# Mutations in an antibody Fv against a bacterial DUF6915 domain-containing protein

Target, a bacterial DUF6915 domain-containing protein: MKSWHHCKSSVRHFGGIEEDYIKIHQWFDRTKDHYADIRHRALRHHTLGIKQCEDKFGEVICNADNKWVPVRSIAEQHIREDIGFIPSVQDWLKEMKPAKWMVSTRKNILKTKKLM

Starting Fv, with heavy (H:) and light (L:) chains each numbered sequentially: VH: EVQLVQSGAELKKPGESLKISCKASGYSFTDYFIVWVRQMPGEGLEWMGSINPYYSIARYSLSFEGRVTFSVDKSTTTAYLQWSSLKVSDSAIYYCARFPIYLRLGDDDFPWGQGTLVTVSS VL: DIVMTQSPSSLSASVGDRVTITCRASQSVGFFLNWYQQKPGKAPKVLIYAASNLQSGIPSRFSGSGSGSHFTLTISSLQPEDFATYYCQEYTRLPNATFGQGTKVEIK

The predicted pose of the binder on its target:
């Protein structure tokens, strides 16, 4: 399992044991459940994903060695191991072409009023 | 609702063993430390140590190491504090509390049990 | 080991007063510090955690500040229900967490 390899690496970097880190690494990798190719990483493998990880798991965790480990450090390690650097949301969006349906239009607003 | 419910008051003699309980409910028991705190009559709070319920690994503050034992039963979501041989100086109120493993700035809490009075007298 | 020293040990104040309690650590504890309130015959409850975070359900007249080795708990307008003993507690390395000796607040 990919999450398990990240957990072994977290132990080497921060101490503790693999189970300290499994929920965080699985959270990054669970986007695979929604999109089967490597682009599933666009959903969480970025600087905003790190903040979302902190929102979900807090800012620090206490590991089995009774050390407080920053969740940001664990998240950054995960992303660097998968991608080689920490992309921004903008880095991911550069690979996506803008489309007309991505913006609000008068037509969309009128459709919503009609349904309401 | 998170609740920590401790066992009732104990009246003991020196040299007797004792095991008191802290039943946790309303949360995932293995996701948080259980901690133990002593308060001697008329005194302040003393941190005794913690147990990680997932690993059943207890850590004791220096003054309590070798004097007490922490344990957990995951199936009953219950933590235990135990003495093998009580002393009169063990007379105190003992609290259990839940302490975060994942500290969330802005949305965390620290529930406490109601305390267990232990009286050790000849 | 970290020694936590509270000041003052006790104080008397009137309803409406601003009350400040300080806590000093013998070495830096970062932001890993909680403030607790304990009323007679009751378990402690947290007021402030991680130096400055107000616990949900605690009145906004309570605030915490500081980091490193010097921390304050402030009650901006003391109320009759605030008479209690207050404790700071550092937790930089469990199990070596340490409480301060306490500050008793009496209402005149």
């Amino acid at each position: 399992m990919k999450s398990w390899h990240h957990c072994k690496s977290s132990v080497r970097h921060f101490g503790g044991i693999e189970e300290d880190y499994i929920k965080i690494h699985q959270w990054f990798d669970r986007t695979k459940d929604h999109y089967a190719d490597i682009r599933h990483r666009a959903l969480r493998h970025h600087t905003l994903g790190i903040k979302q990880c902190e929102d979900k798991f807090g800012e620090v965790i206490c590991n089995a060695d009774n050390k407080w480990v920053p969740v940001r450090s664990i998240a950054e390690q995960h992303i660097r191991e998968d991608i080689g650097f920490i992309p921004s949301v903008q880095d991911w969006l550069k690979e996506m072409k803008p489309a007309k349906w991505m913006v609000s239009t008068r037509k969309n607003i009128l459709k919503t009023k009609k349904l309401m | 609702e998170v609740q920590l419910v401790q066992s009732g008051a104990e009246l003991k003699k020196p040299g007797e063993s004792l095991k008191i309980s802290c039943k946790a409910s309303g949360y995932s028991f293995t996701d948080y430390f259980i901690v133990w705190v002593r308060q001697m009559p008329g005194e302040g709070l003393e941190w005794m140590g913690s147990i990680n319920p997932y690993y059943s690994i207890a850590r004791y503050s220096l003054s309590f190491e070798g004097r007490v034992t922490f344990s957990v039963d995951k199936s009953t979501t219950t933590a235990y504090l135990q003495w093998s041989s009580l002393k009169v100086s063990d007379s105190a109120i003992y609290y259990c509390a839940r302490f975060p493993i994942y500290l969330r700035l802005g949305d965390d809490d620290f529930p406490w049990g109601q305390g267990t009075l232990v009286t050790v007298s000849s | 080991d970290i020694v936590m020293t509270q000041s003052p040990s006790s104080l008397s104040a009137s309803v409406g007063d601003r009350v400040t309690i300080t806590c000093r650590a013998s070495q830096s504890v970062g932001f890993f510090l909680n403030w607790y309130q304990q009323k007679p015959g009751k378990a402690p409850k947290v007021l402030i955690y991680a130096a400055s975070n107000l616990q949900s359900g605690i009145p906004s007249r309570f605030s915490g500040s500081g980091s490193g080795s010097h921390f304050t708990l402030t009650i901006s307008s003391l109320q009759p229900e605030d008479f209690a003993t207050y404790y700071c507690q550092e937790y930089t390395r469990l199990p070596n967490a340490t409480f301060g000796q306490g500050t008793k607040v009496e209402i005149k």

All structures and binding effects described here were predicted by computation, and none was measured.

## Round 1: H:Y55H + H:I101Q

After H:Y55H + H:I101Q, the binder was predicted to hold the target more loosely than the starting design, which remained the running best. H:Tyr55 in CDR-H2 had rested against target Ile17 and Glu19 and hydrogen-bonded to the Asp20 backbone. H:Ile101 in CDR-H3 had paired backbone to backbone with target Cys62. The variant could not be placed reliably, and neither mutation could be blamed separately.

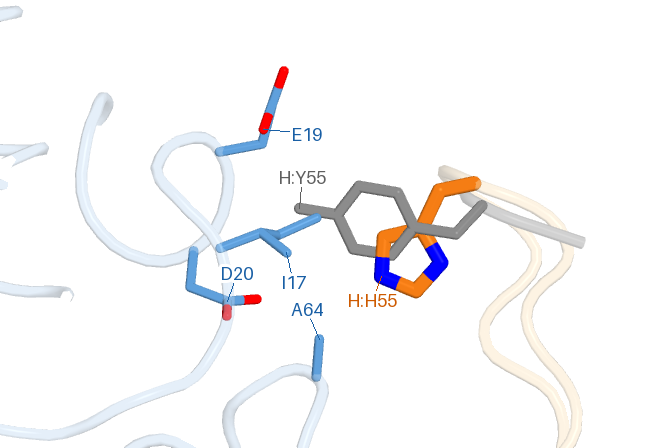
H:Y55H near target Ile17, Glu19, Asp20 and Ala64, with the old side chain gray, the new one orange and target residues blue. These views use one predicted model apiece and draw its polar contacts as dashes; the description keeps to bonds found in a majority of the models.

## Round 2: L:Y91L

Set against the running best, the L:Y91L variant showed inferior predicted binding. L:Tyr91 in CDR-L3 had lain against target Trp68 and hydrogen-bonded to it through its own backbone. No dependable pose emerged with leucine. Since leucine retains the backbone groups, the missing aromatic ring was the likelier cause.

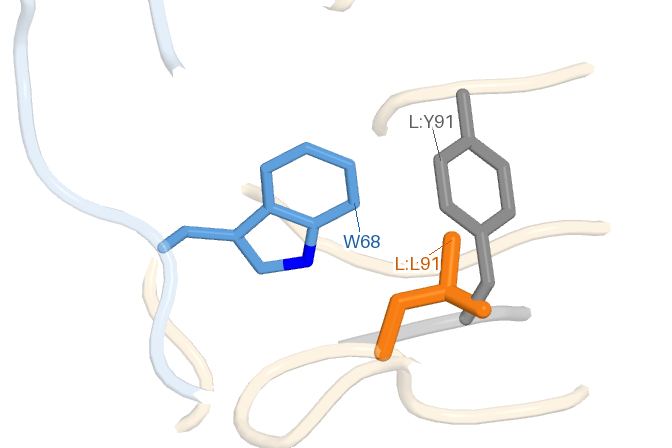
L:Y91L beside target Trp68.

## Round 3: L:Y91R + L:T92R

Once the binder acquired L:Y91R + L:T92R, the complex was expected to be less stable. The pair replaced the ring next to target Trp68 and a threonine that had only grazed target Asn66 and Trp68. Adjacent positive charges may have suited this spot poorly, but the binding geometry was too uncertain to tell.

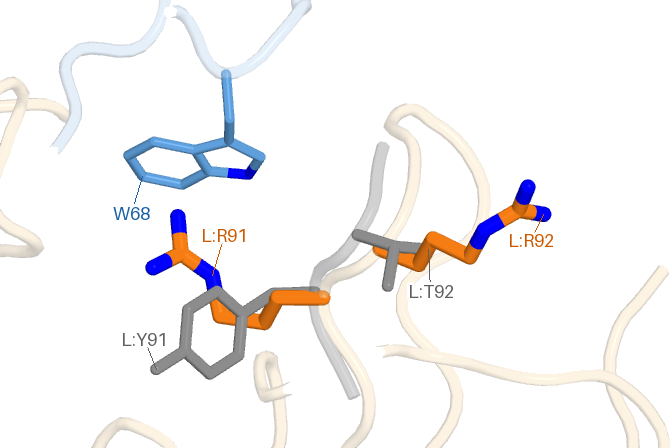
L:Y91R + L:T92R near target Trp68, with the variant laid onto the earlier design's pose.

## Round 4: H:F33V + H:Y55L

With H:F33V + H:Y55L applied, predicted binding was roughly maintained, and the pair was not adopted. H:Phe33 in CDR-H1 had leaned on target Cys62, whereas valine found no lasting contact. H:Leu55 still reached target Ile17 but gave up the tyrosine's contacts with Glu19 and Asp20. The contacts did not explain why these losses cost so little.

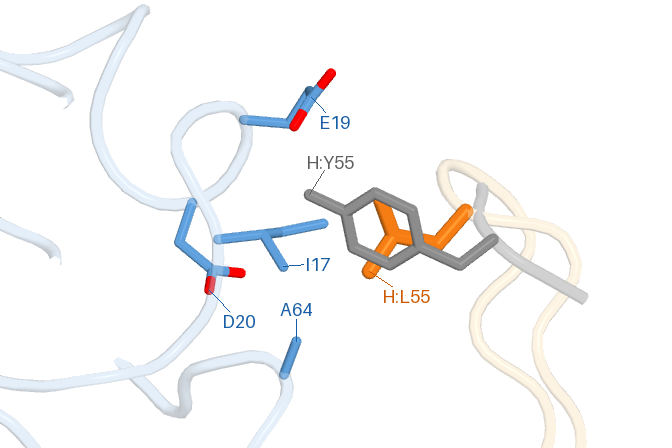
H:Y55L with target Ile17, Glu19, Asp20 and Ala64.

## Round 5: H:I101L

The mutation modeled here was H:I101L, and it appeared to impair binding. H:Ile101 had formed a main-chain hydrogen bond with target Cys62, and the leucine variant had no trustworthy placement. Isoleucine branches next to the backbone and favors extended conformations, so it may have helped align CDR-H3 with this target strand.

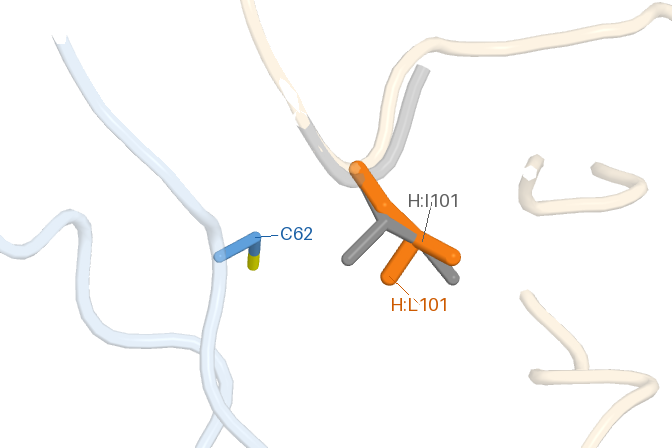
H:I101L beside target Cys62.

## Round 6: H:D107R + L:T92L

After H:D107R + L:T92L, the binder was predicted to grip the target more tightly, and it became the running best. H:Asp107 in CDR-H3 had lacked a stable partner, while arginine lay against target Asp55 and hydrogen-bonded to the backbones of Glu54 and Asp55. A positive side chain plausibly suited this acidic stretch of helix better than a negative one.

L:Leu92 gained a hydrogen bond from its backbone to target Trp68, and H:Arg59 lost its bond to the target Ala64 backbone. Either mutation, or both, could have supplied the benefit.

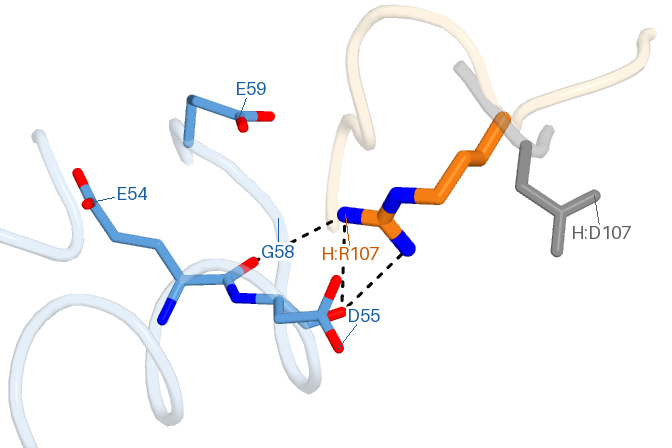
H:D107R with target Glu54, Asp55, Gly58 and Glu59.

## Round 7: L:F32L

Compared with the new running best, L:F32L was inferior in computed binding. L:Phe32 in CDR-L1 had spanned target Val60 and Trp68, but leucine reached only Trp68. H:Arg107 also lost its bond to the target Glu54 backbone. New contacts from L:Phe31 to target Val60 and from H:Phe99 to target Trp68 apparently did not compensate.

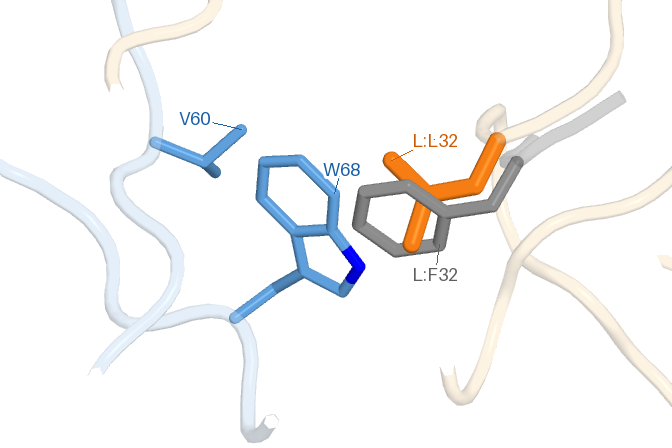
L:F32L with target Val60 and Trp68.

## Round 8: L:L94E

When the binder took on L:L94E, the modeled complex became less stable. L:Leu94 in CDR-L3 had only brushed target Asn66, to which the glutamate hydrogen-bonded through its backbone. H:Arg59 recovered its bond to target Ala64, but L:Leu92 lost its bond to target Trp68. That loss, or the cost of partly burying a charge, may have outweighed the gains.

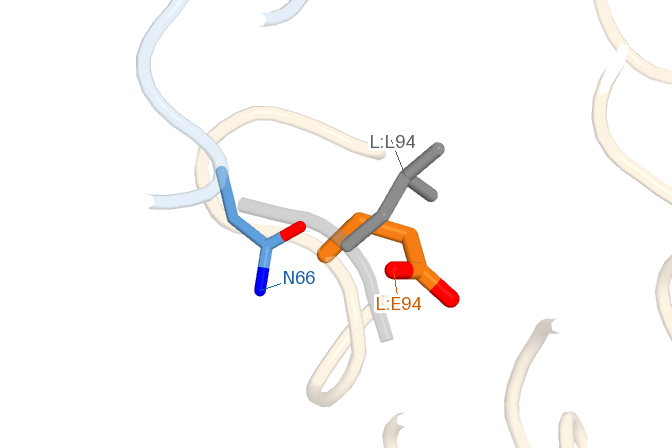
L:L94E beside target Asn66.

## Round 9: H:Y55W + H:Y102L

With H:Y55W + H:Y102L applied, predicted binding was greatly reduced. H:Tyr55 had contacted target Ile17 and hydrogen-bonded with Glu19 and Asp20, while H:Tyr102 in CDR-H3 had covered target Phe57 and Ile61. Tryptophan lacks tyrosine's hydroxyl, and leucine offers less surface to a hydrophobic patch. Either could have mattered, but there was no reliable pose to inspect.

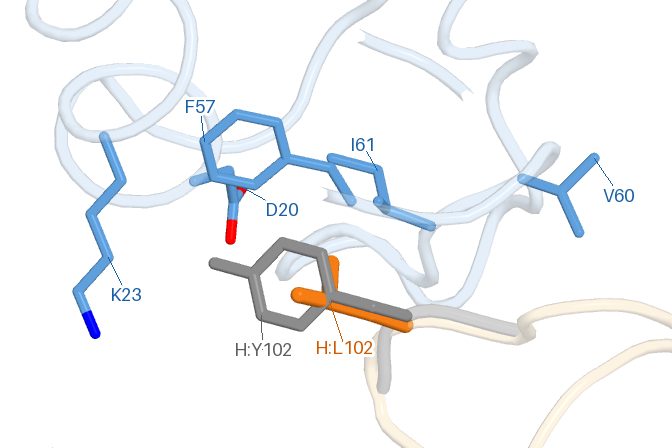
H:Y102L with target Asp20, Lys23, Phe57, Val60 and Ile61.

## Round 10: L:F31A + L:F32I

This round modeled L:F31A + L:F32I, which appeared to impair binding severely. L:Phe31 had made marginal contact with target Val60, and L:Phe32 had sat against both Val60 and Trp68. The variant's position was unresolved, though removing both rings probably left CDR-L1 with too little bulk to cover that nonpolar surface.

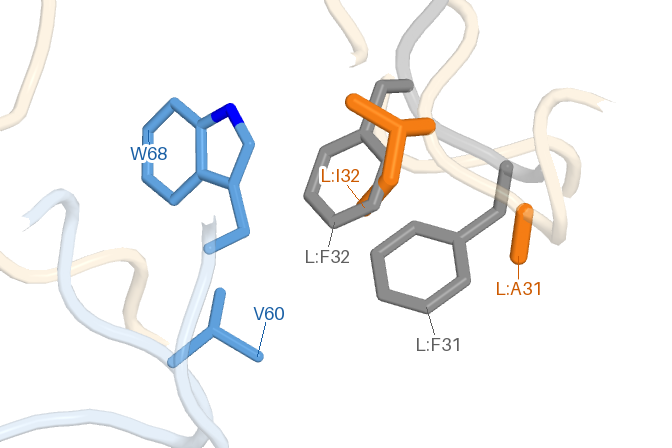
L:F31A + L:F32I with target Val60 and Trp68.

## Round 11: L:P95D

After L:P95D, the binder was expected to hold the target more tightly, and the mutation joined the running best. Both proline and aspartate only skimmed target Asn66. H:Arg59 regained its bond to the target Ala64 backbone, while H:Arg107 kept only its bond to the target Asp55 backbone. These shifts did not clearly explain the gain, although removing proline may have let CDR-L3 settle more comfortably.

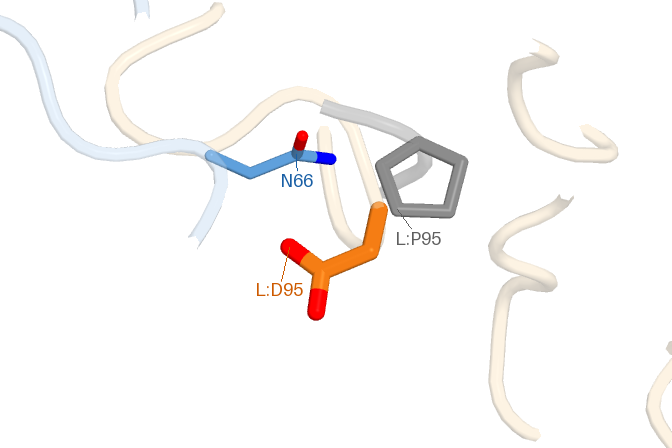
L:P95D beside target Asn66.

## Round 12: H:R107Y + L:R93Y

Set against the running best, H:R107Y + L:R93Y gave far inferior predicted binding. H:Tyr107 lost the arginine's bond to target Asp55 and found no steady replacement. L:Arg93 in CDR-L3 had bonded to the target Asp65 backbone and lain along Lys67, whereas tyrosine merely grazed Asn66. L:Leu94 gained contact with target Trp68. The lost hydrogen bonds may have contributed, but this round did not separate the mutations.

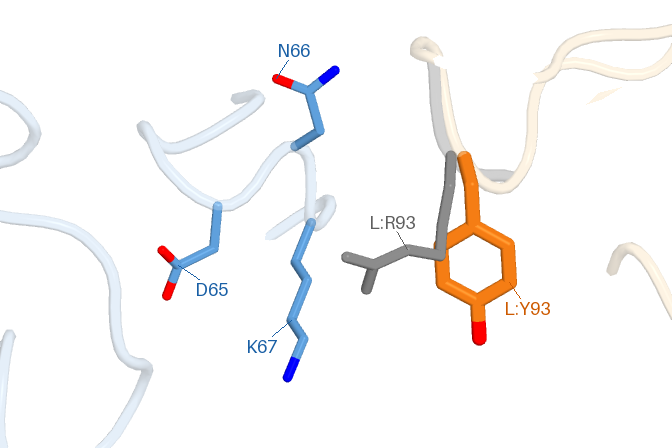
L:R93Y with target Asp65, Asn66 and Lys67.

## Round 13: L:R93I

Once the binder acquired L:R93I, the complex was computed to be about as stable as before, and the running best stood. Isoleucine gave up the bond to target Asp65 but also removed a positive charge near target Lys67. L:Leu94 settled against target Cys62 and Asn66, pairing with the Asn66 backbone, while H:Arg59 lost its bond to target Ala64. Gains and losses seemed to cancel.

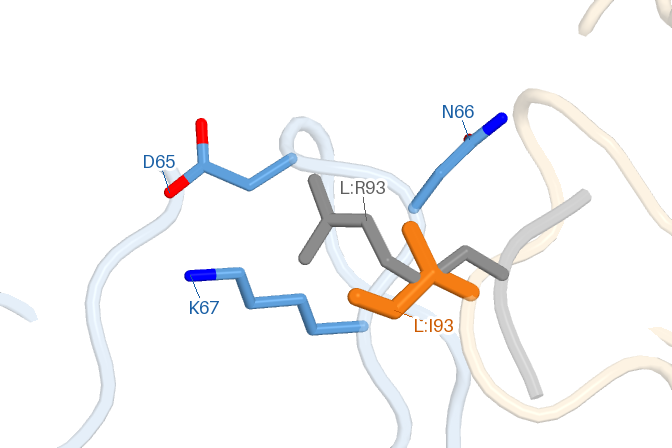
L:R93I with target Asp65, Asn66 and Lys67.

## Round 14: L:F32L

With L:F32L applied to the design now carrying L:Asp95, predicted binding was reduced. As in round 7, leucine kept contact with target Trp68 and lost Val60. An added contact between L:Leu94 and target Trp68 was evidently no substitute for the reach of the phenyl ring.

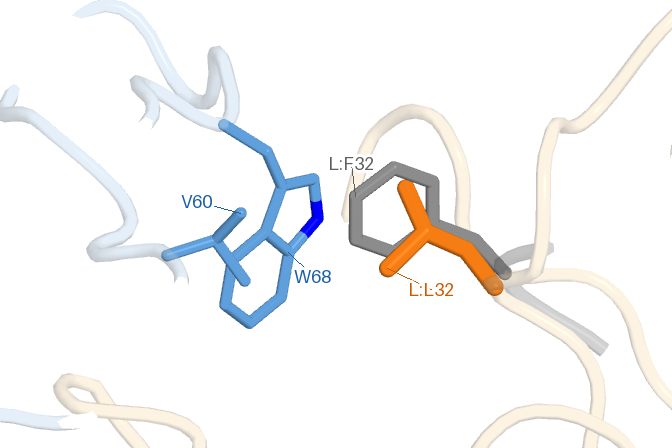
L:F32L next to target Val60 and Trp68.

## Round 15: H:Y54G + L:R93I

The pair modeled here was H:Y54G + L:R93I, and it appeared to enhance binding, so both mutations were carried forward. Neither tyrosine nor glycine at H:54 in CDR-H2 made lasting target contact, and L:Ile93 only brushed target Asp65, Asn66 and Lys67. However, H:Ser50 gained a hydrogen bond to target Asn66, and H:Arg59 traded its bond to target Ala64 for contact with Asp65 and Asn66.

Because L:R93I alone had been neutral on the same background, the gain pointed to H:Y54G, by itself or together with the isoleucine. Glycine's flexibility may have let CDR-H2 fit the target loop more closely.

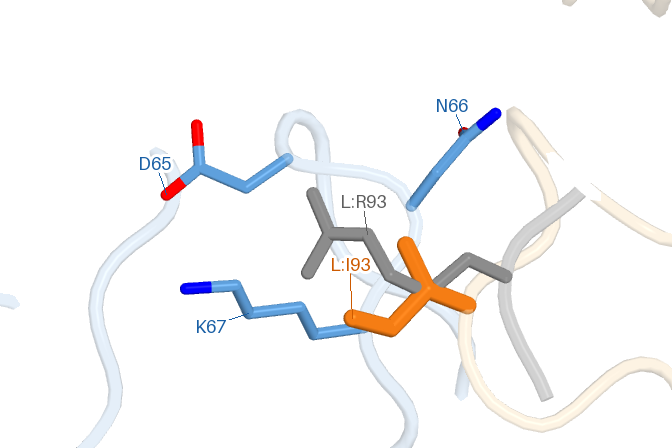
L:R93I near target Asp65, Asn66 and Lys67.

## Round 16: H:I101T + L:I93R

After H:I101T + L:I93R, the binder was predicted to hold the target far more loosely. H:Thr101 kept the backbone bond with target Cys62, and the restored L:Arg93 made only glancing contacts. H:Phe99 lost contact with target Trp68, H:Arg59 with target Asp65, and L:Leu94 no longer paired with the target Asn66 backbone. New contacts with target Ala64 and Trp68 did not make up the difference. Threonine is branched like isoleucine but polar, which may have hurt, though its effect was not isolated.

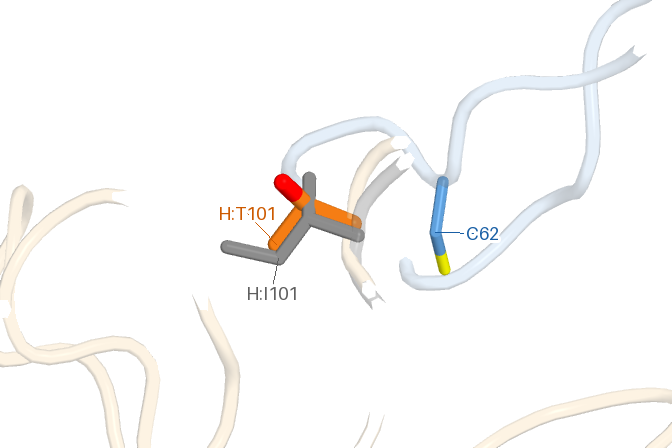
H:I101T beside target Cys62.

## Round 17: L:F32L

Tested against the running best that now included H:Gly54 and L:Ile93, L:F32L showed inferior modeled binding. Leucine again touched target Trp68 without reaching Val60. L:Phe31 picked up the Val60 contact, which suggested that a neighboring ring could not replace one bridging both target residues.

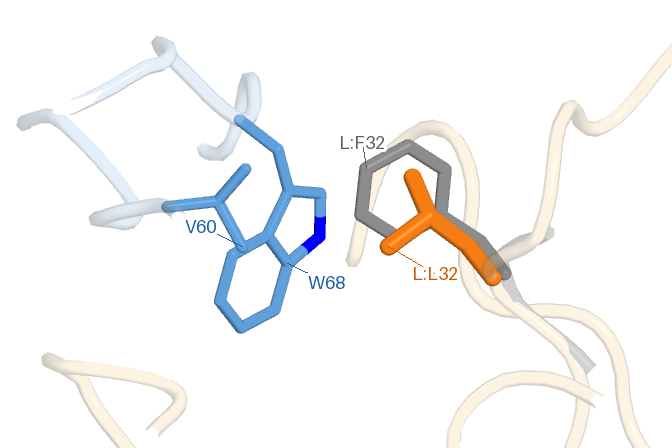
L:F32L near target Val60 and Trp68.

## The design carrying H:Y54G + H:D107R + L:T92L + L:R93I + L:P95D

The best design overall came from round 15. It was predicted to bind far better than the starting Fv, and its interface was modeled with confidence.

Its sequence: VH: EVQLVQSGAELKKPGESLKISCKASGYSFTDYFIVWVRQMPGEGLEWMGSINPGYSIARYSLSFEGRVTFSVDKSTTTAYLQWSSLKVSDSAIYYCARFPIYLRLGRDDFPWGQGTLVTVSS VL: DIVMTQSPSSLSASVGDRVTITCRASQSVGFFLNWYQQKPGKAPKVLIYAASNLQSGIPSRFSGSGSGSHFTLTISSLQPEDFATYYCQEYLILDNATFGQGTKVEIK

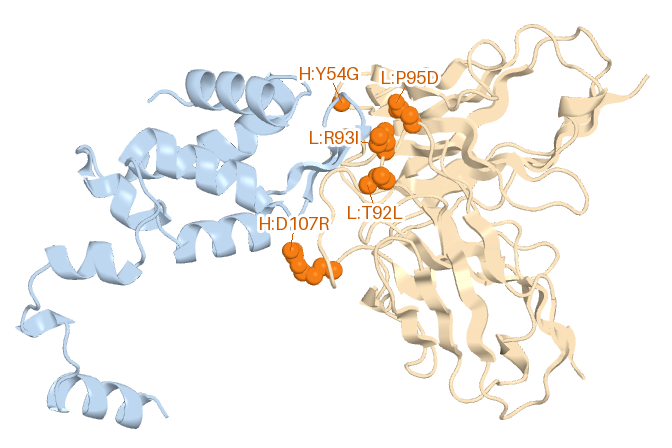
The whole final complex, with the target pale blue, the binder pale orange and side chains that differ from the start as orange spheres.

The predictions favored a CDR-H3 running along target Glu59 to Cys62, held by backbone hydrogen bonds from H:Ile101, H:Leu103 and H:Leu105, with H:Tyr102 and H:Arg104 against target Phe57. Isoleucine was preferred to leucine at H:101, while H:103 to H:105 were never varied. Aromatic side chains were favored at L:32, bridging target Val60 and Trp68, and at L:91, against Trp68.

Around this core, the favored design placed H:Arg107, introduced together with L:Leu92, by the target's acidic helix. It surrounded target Asn66 with H:Ser50, H:Arg59, L:Leu94 and L:Asp95, perhaps helped by glycine at H:54. Smaller hydrophobic residues were tolerated at H:33 and H:55, as was isoleucine at L:93.

The predictions argued against replacing the rings at L:32 or L:91 with leucine, putting glutamate at L:94, or treating leucine as interchangeable with isoleucine at H:101. Variants that replaced H:Tyr102 or H:Arg107 fared far worse, although each also carried a second mutation.